# Fitting a minibinder to ribosomal-protein-alanine acetyltransferase

The surface this binder covers on ribosomal-protein-alanine acetyltransferase runs along a helix and onto a neighboring strand and loops, mixing small alanines with bulky tryptophans. The 82-residue minibinder meets it with its second and fourth helices. All structures and binding outcomes here are computer predictions, not measurements.

Target: MIEHTSWGDISEHALRQQVARYMPGGPDQRWALADAKDGLIGTIGLNGIDLLHGRAELAYDLDPHWQGQGLATHAARAVLDWGHAVRRLVRIQATVLDSNARSIAVLERLGMQREGLLHAYRRVRGQPRNFWMFAHLEGTATPPR

Starting binder: MEEEEKKEIAEKVLKELEEKAKEVKEKSKDTFEFLKKMEELAKELVSEYLGEDEVEEFLEDGDVADMFANFMIKRAILFGLD

Co-folded model of the target and the binder:
């Protein structure tokens, strides 16, 4: 029975709180995720939606207590499937800091494929850092093995 | 079409989608298939109000699109946890 941990309570009650905040914007479609007890947990969505080329970037920023508990994977699954099924995107990509083992595990559980290491892709606290590029392509929605 | 009328139609369509969501979930093997079926149903329902030629423009309207996206994401998350 899993109904009594805060965000980790993957109950219908926690789910009813999913639409606490919506972040409007031009090419971006993002959602705020909130727990009834603990308030805002983080954000998730698609950035840079490009309907001409059928691609977007998956992005999330979730409280560290929640990133390893399966809820990040659940929310990201919903966003991926929405992007492919409803927005008809062919490619949804994500970049992740090469040392971020927790987020790498989430992307792998989603069935995203690691495409390569982007050297010095983004600065983190002023220092160039390496990022893995991952992608999920239409037709790869089969659950990871 | 006036903004209030668009929102009223969108709310009516979303209410019908909500009433059908359980049945669609039962006929869907995963979240992707569920969302595909819900999107197709949304288009059919909008067509009943506005005709087939108006469906795409209506669903692409910024406020309407946001209403539908919020609904679909909520139902998709619920699908994955049930």

Every mutation is in the binder. Each mutant is made from, and compared with, the incumbent: the best design so far.

## T31I, L35M and I77M

Q: In helix 2, Thr31 touches target Asp81, and Leu35 touches target Asp81 and Trp82. In helix 4, Ile77 meets target Ala78. Do these mutations weaken the interaction?

A: Yes, the predicted interaction weakens greatly. No reliable pose emerges, so the responsible mutation is unclear.

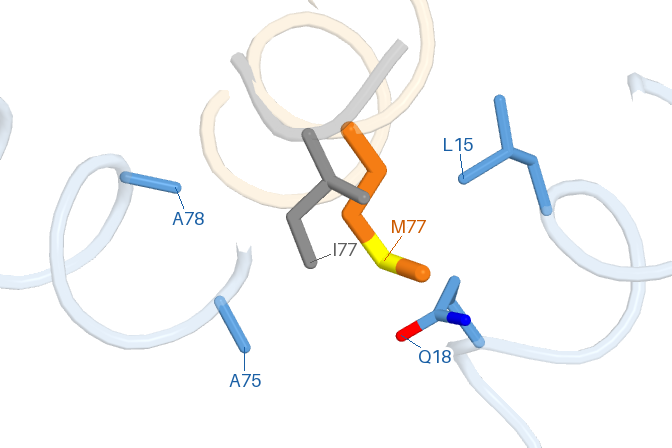
I77M overlaid on the incumbent's pose near target Ala75 and Ala78, with the old side chain gray, the new one orange and target residues blue. In every panel, a dashed line is a polar contact in that particular model; the text goes by what most predictions agree on, which may be fewer bonds.

## E39M, A76M and L81V

Q: Glu39, Ala76 and Leu81 rest on target Val86, Ala78 and His74, respectively. Is this set a help, a hindrance or neither?

A: A major hindrance to predicted binding, with no convincing placement. Methionine may crowd the spot where two alanines met, though it is not tested alone.

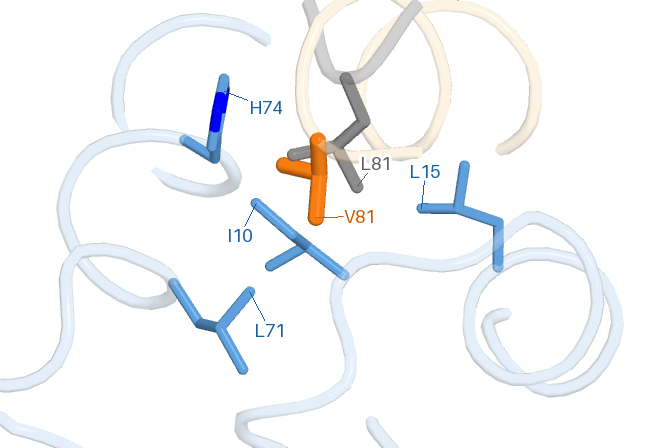
L81V overlaid on the incumbent's pose near target Leu71 and His74.

## D66M and I73W

Q: Asp66 grazes target Gln29, while Ile73 nestles against target Trp31, Val79 and Trp82. Is the pair positive, negative or null for affinity?

A: Strongly negative, the prediction says, and the pose is uncertain. Tryptophan may be too large for this hydrophobic patch.

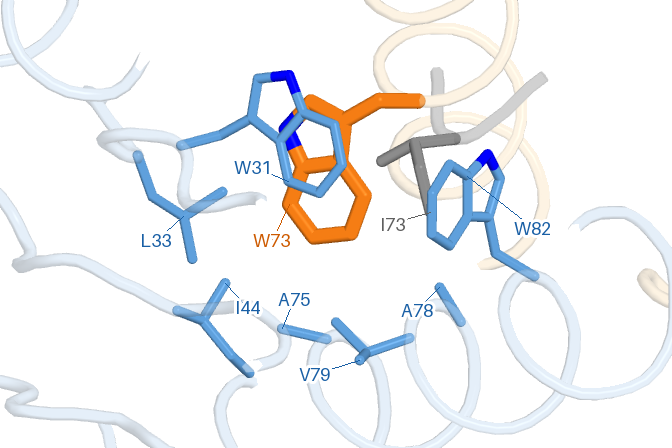
I73W among target Trp31, Val79 and Trp82.

## L78I

Q: Leu78, in helix 4, has no lasting target contact. What is the binding outcome of L78I?

A: No meaningful shift is predicted, so the incumbent stays. Ile78 reaches target Glu12, and binder Ile77 meets target Ala75. Binder Asp66 and Arg75 form salt bridges with target Arg21 and Glu12, respectively, perhaps gaining little because water competes for the charges.

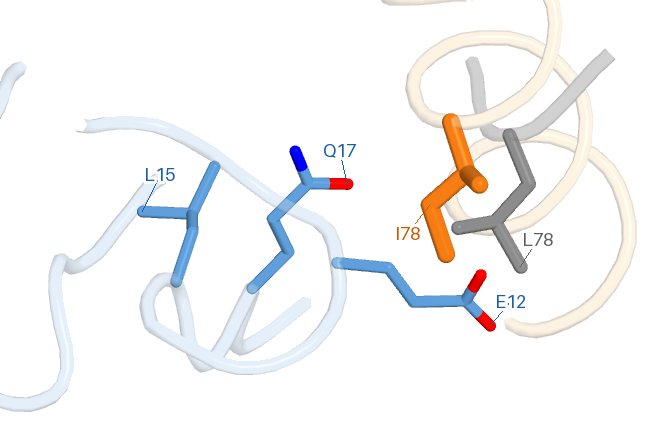
L78I near target Glu12 and Leu15.

## F32I

Q: Phe32, in helix 2, lies against target Asp81, His84 and Ala85, with a backbone hydrogen bond to that aspartate. Does F32I weaken the interaction?

A: Yes, modelled binding weakens. Ile32 loses the hydrogen bond and the contact with target His84, suggesting that a shorter, branched side chain cannot replace the ring.

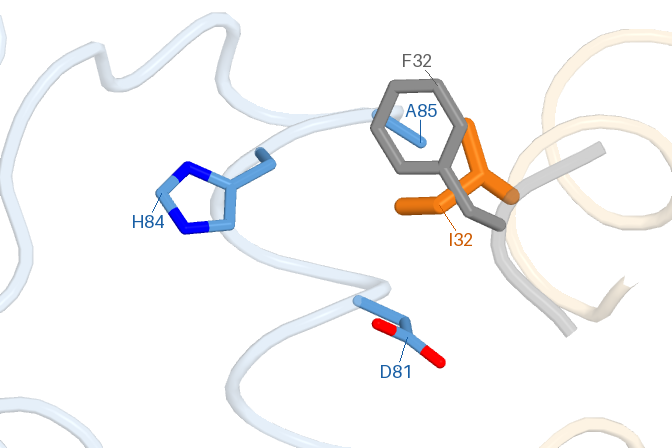
F32I beside target Asp81, His84 and Ala85.

## M72Y

Q: Met72, in helix 4, only brushes target Trp82. What is your verdict on M72Y: help, hindrance or neither?

A: A help to predicted binding, and this mutant becomes the incumbent. Tyr72 packs against target Trp82 and Val86, its rigid ring probably covering nonpolar surface that methionine left open.

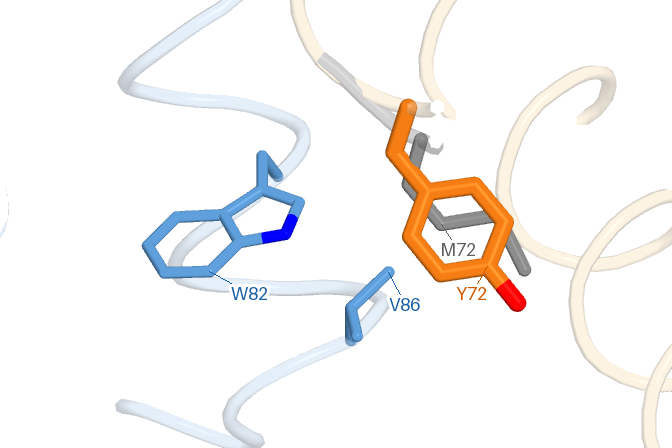
M72Y beside target Trp82 and Val86.

## K36R

Q: Lys36, in helix 2, touches target Ala85 near the positive target Arg88. Would you rate K36R positive, negative or null?

A: Null for expected affinity, and it is not kept. Arg36 hydrogen-bonds to the backbone of target Ala85 and touches both residues, but binder Phe32 loses its packing on target Asp81. The like charges also remain, so gains and costs may cancel.

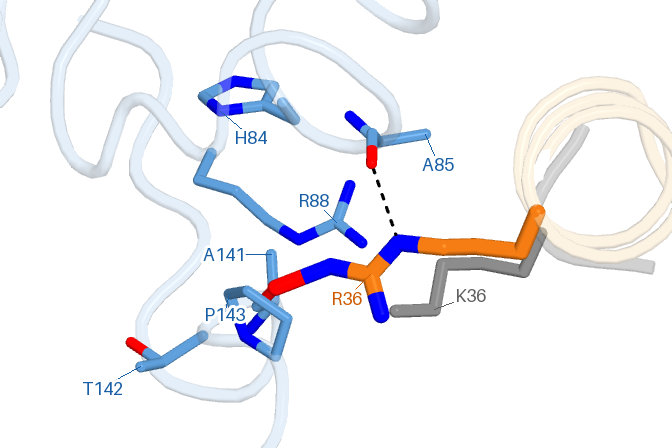
K36R near target Ala85 and Arg88.

## A69S and I73L

Q: Ala69, in helix 4, sits on target Trp82, which Ile73 touches along with target Trp31 and Val79. How does binding fare?

A: A large reduction is predicted. Leu73 keeps those partners, and Ser69 hydrogen-bonds to target Gln29 and Trp82, but the pose shifts. Binder Asn70 loses its hydrogen bond to target Trp31, and binder Tyr72 leaves target Trp82. These losses may outweigh the contacts gained.

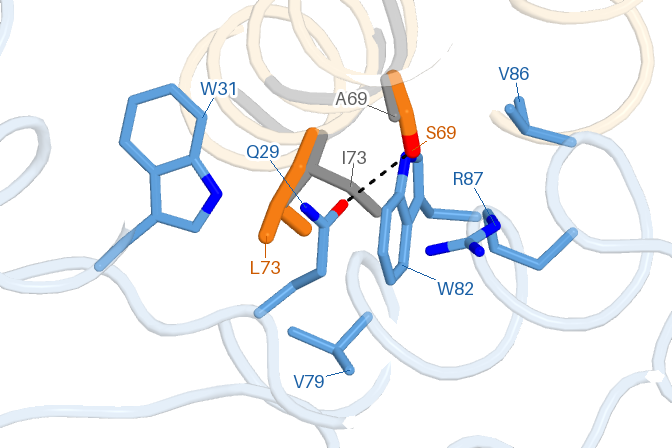
I73L and A69S near target Gln29, Trp31 and Trp82, with the old binder overlaid on the new pose.

## F32N, I73F and I77L

Q: Phe32 covers target Asp81, His84 and Ala85, Ile73 fills the tryptophan patch, and Ile77 skims target Leu33, Ala75 and Ala78. Do these mutations weaken binding?

A: Yes, sharply, in the prediction. Leu77 gains packing and a backbone hydrogen bond to target His74, but Asn32 hardly reaches its partners, and binder Phe73 and Tyr72 both miss target Trp82. Uncovering that tryptophan is plausibly part of the cost.

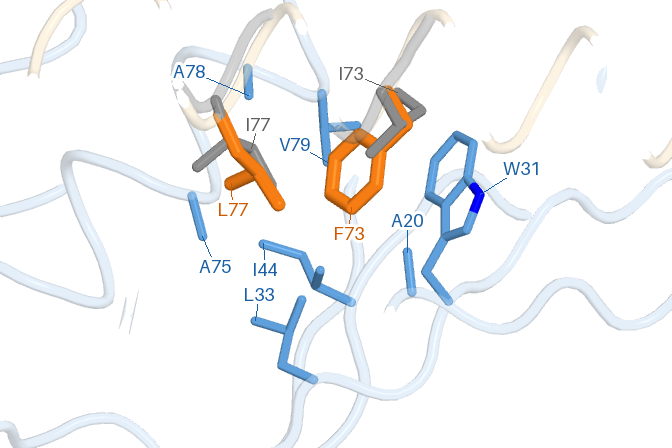
I73F and I77L near target Trp31, Ala75 and Ala78, with the old binder overlaid on the new pose.

## A21L, L35I and G62P

Q: Leu35 touches target Asp81 and Trp82, while Ala21 in helix 1 and Gly62 in helix 4 make no regular contact. Help, hindrance or neither?

A: A predicted help, and all three are carried forward. Ile35 keeps its partners, Pro62 meets target Gly25, and Leu21 stays off the interface. Binder Ile73 adds target Ala78, while binder Lys36 leaves target Ala85. Proline may steady its helix, but no mutation earns sole credit.

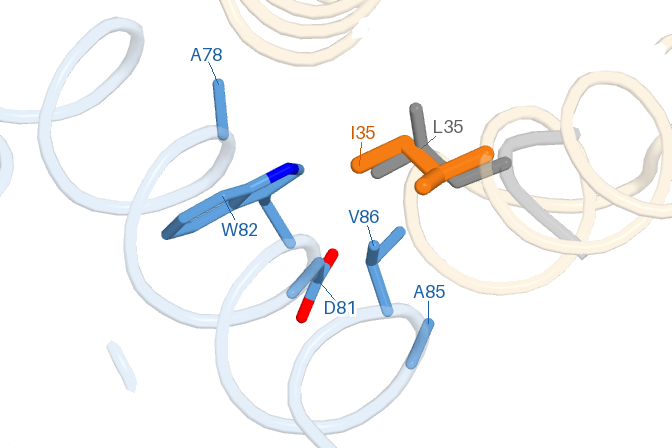
L35I near target Asp81 and Trp82, with the old binder overlaid on the new pose.

## A69T and L81T

Q: Ala69 leans on target Trp82, and Leu81 on target His74. Are threonines here positive, negative or null?

A: Very negative for computed affinity, with no dependable pose. A branched, polar side chain may suit either packing site poorly.

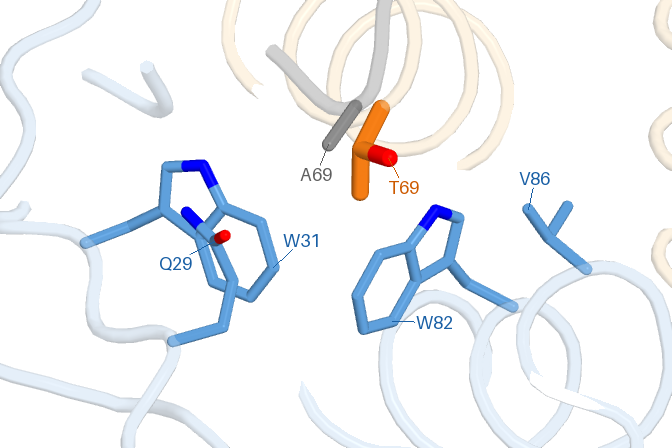
A69T overlaid on the incumbent's pose near target Trp31 and Trp82.

## K25L, F32M and I77L

Q: Lys25, in helix 1, lies off the interface. Phe32 covers target Asp81, His84 and Ala85, and Ile77 touches target Ala75. What happens to binding?

A: A steep predicted reduction, leaving no trustworthy pose. Losing the ring may contribute, as F32I suggests.

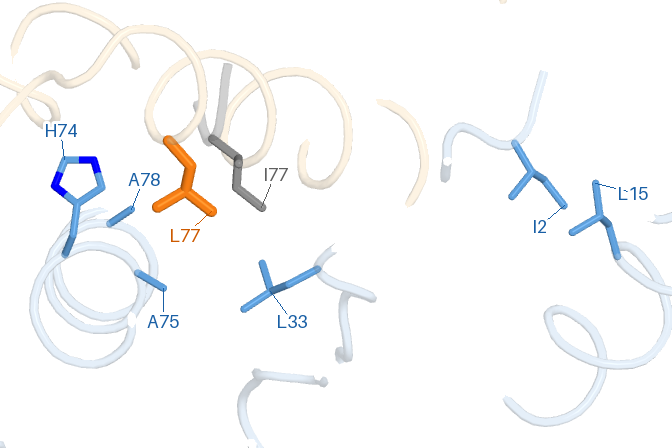
I77L near target His74, Ala75 and Ala78.

## D66G and A76L

Q: Asp66 now touches target Pro24 and hydrogen-bonds to target Gln29, while Ala76 faces target Ala78. Does this pair weaken the interaction?

A: Yes, modelled binding falls greatly, and the placement is uncertain. Glycine removes a hydrogen-bonding side chain and may loosen the helix, while leucine may be too bulky.

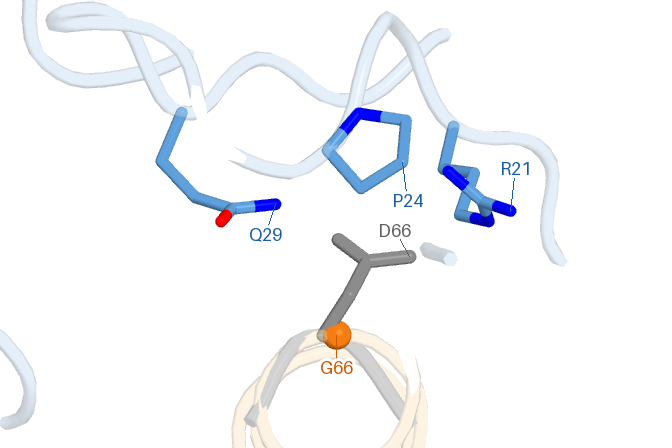
D66G overlaid on the incumbent's pose near target Pro24 and Gln29.

## F32Y and D82S

Q: Phe32 lies on target Asp81, His84 and Ala85, while the binder's terminal Asp82 has no steady partner. Do the mutations help, hinder or do neither?

A: They help predicted binding, and both join the incumbent. Tyr32 keeps the ring's contacts, Ser82 stays free, and a shifted pose lets binder Asp66 hydrogen-bond to target Tyr22. That bond may explain the gain, whichever mutation brings it about.

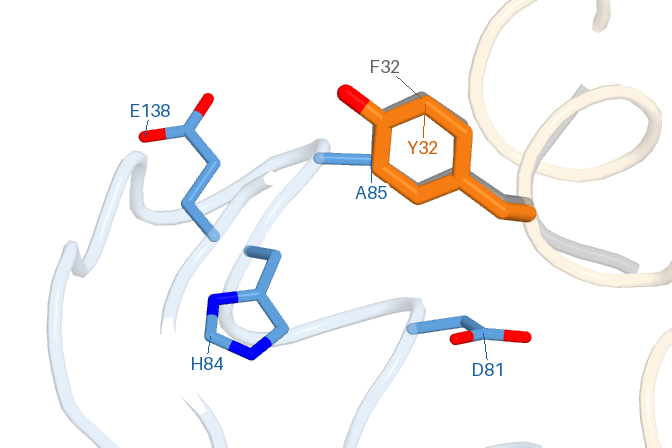
F32Y near target Asp81, His84 and Glu138.

## I35R, G80L and S82K

Q: Ile35 touches target Asp81 and Trp82, Gly80 makes a backbone hydrogen bond to target His74, and Ser82 is free. Positive, negative or null?

A: Heavily negative for expected affinity, with no credible pose. Arginine may bury a charge, or leucine may not fit where glycine did.

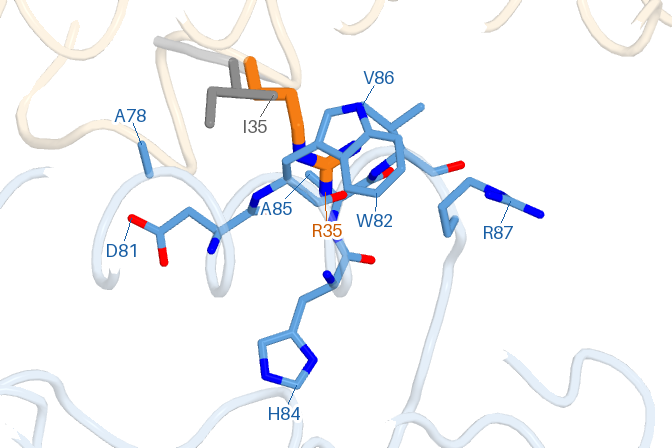
I35R overlaid on the incumbent's pose near target Asp81 and Trp82.

## E39R, L81M and S82L

Q: Glu39 meets target Val86, Leu81 meets target His74, and Ser82 has no partner. What is the binding outcome?

A: A large predicted reduction. The partners are unchanged, so contacts do not explain it. Repulsion between binder Arg39 and target Arg88 is one possibility.

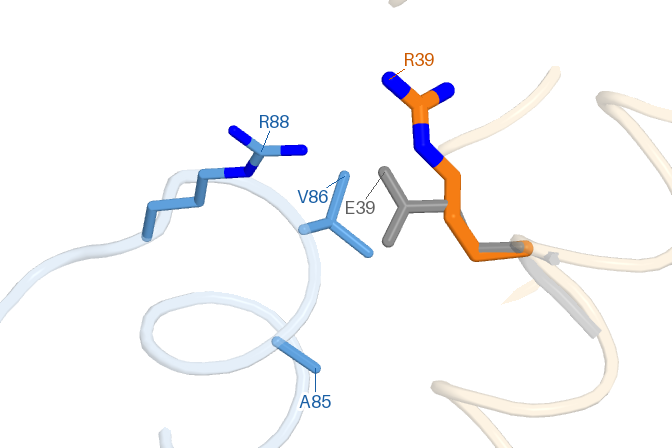
E39R near target Val86 and Arg88.

## I73P

Q: Ile73 contacts target Trp31, Ala78, Val79 and Trp82. Does I73P weaken the interaction?

A: Yes, the computed interaction is far weaker, with no settled pose. Proline probably both disrupts helix 4 and removes hydrophobic packing.

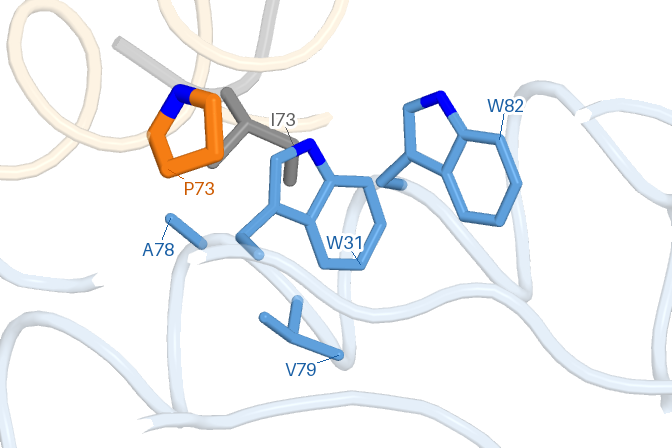
I73P among target Trp31, Ala78, Val79 and Trp82.

## D63E and I73Y

Q: Asp63 grazes target Pro24, and Ile73 occupies the same tryptophan patch. What is your verdict?

A: A severe hindrance to predicted binding, with no reliable pose. Tyrosine may be too bulky here, consistent with the other aromatic replacements.

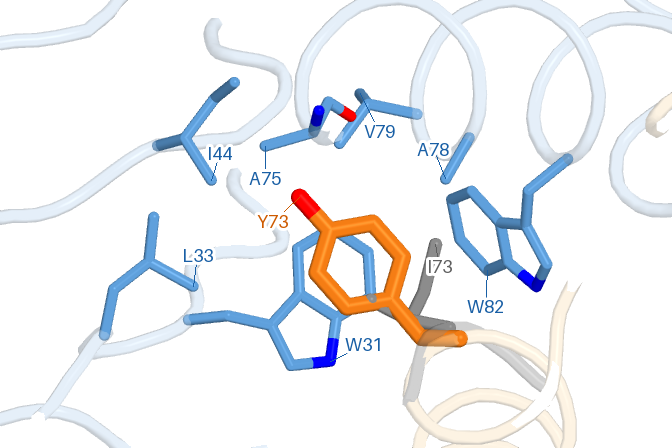
I73Y overlaid on the incumbent's pose near target Trp31, Val79 and Trp82.

## Y32F, D66E and A69D

Q: Tyr32 covers target Asp81, His84 and Ala85, Asp66 hydrogen-bonds to target Tyr22 and Gln29, and Ala69 touches target Trp82. How would you rate this set?

A: Negative for predicted affinity. Phe32 keeps the contacts and Asp69 adds a hydrogen bond to target Trp82, but Glu66 loses aspartate's hydrogen bonds, and binder Pro62 leaves target Gly25. Glutamate may be too long for this site.

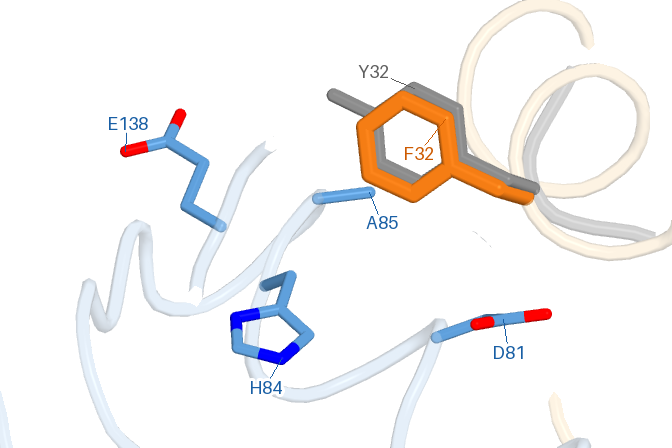
Y32F near target Asp81, His84 and Ala85.

## What this target wants

The best design carries A21L, F32Y, L35I, G62P, M72Y and D82S. It is predicted to bind far better than the start, with a confidently modelled interface.

Final binder: MEEEEKKEIAEKVLKELEEKLKEVKEKSKDTYEFIKKMEELAKELVSEYLGEDEVEEFLEDPDVADMFANFYIKRAILFGLS

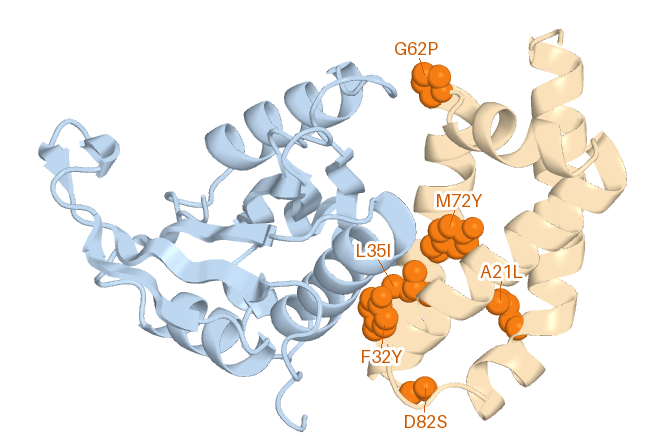
The final complex, with the target pale blue, the binder pale orange and side chains that differ from the start as orange spheres.

The predictions favor close hydrophobic packing around target Trp31 and Trp82, supplied by binder Ile73, Ile35, Tyr72 and the small Ala69. They also favor an aromatic ring at binder position 32, lying against target Asp81, His84 and Ala85. Around this core, binder Asp66 hydrogen-bonds to target Tyr22 and Gln29, binder Asn70 to target Trp31, and the backbone of binder Gly80 to target His74.

The clearest things to avoid in the binder are proline at 73 and losing the ring at 32. Other replacements at 73, larger residues at 69, 76 or 80, and arginine at 35 or 39 also look unfavorable, though each appears only alongside other mutations.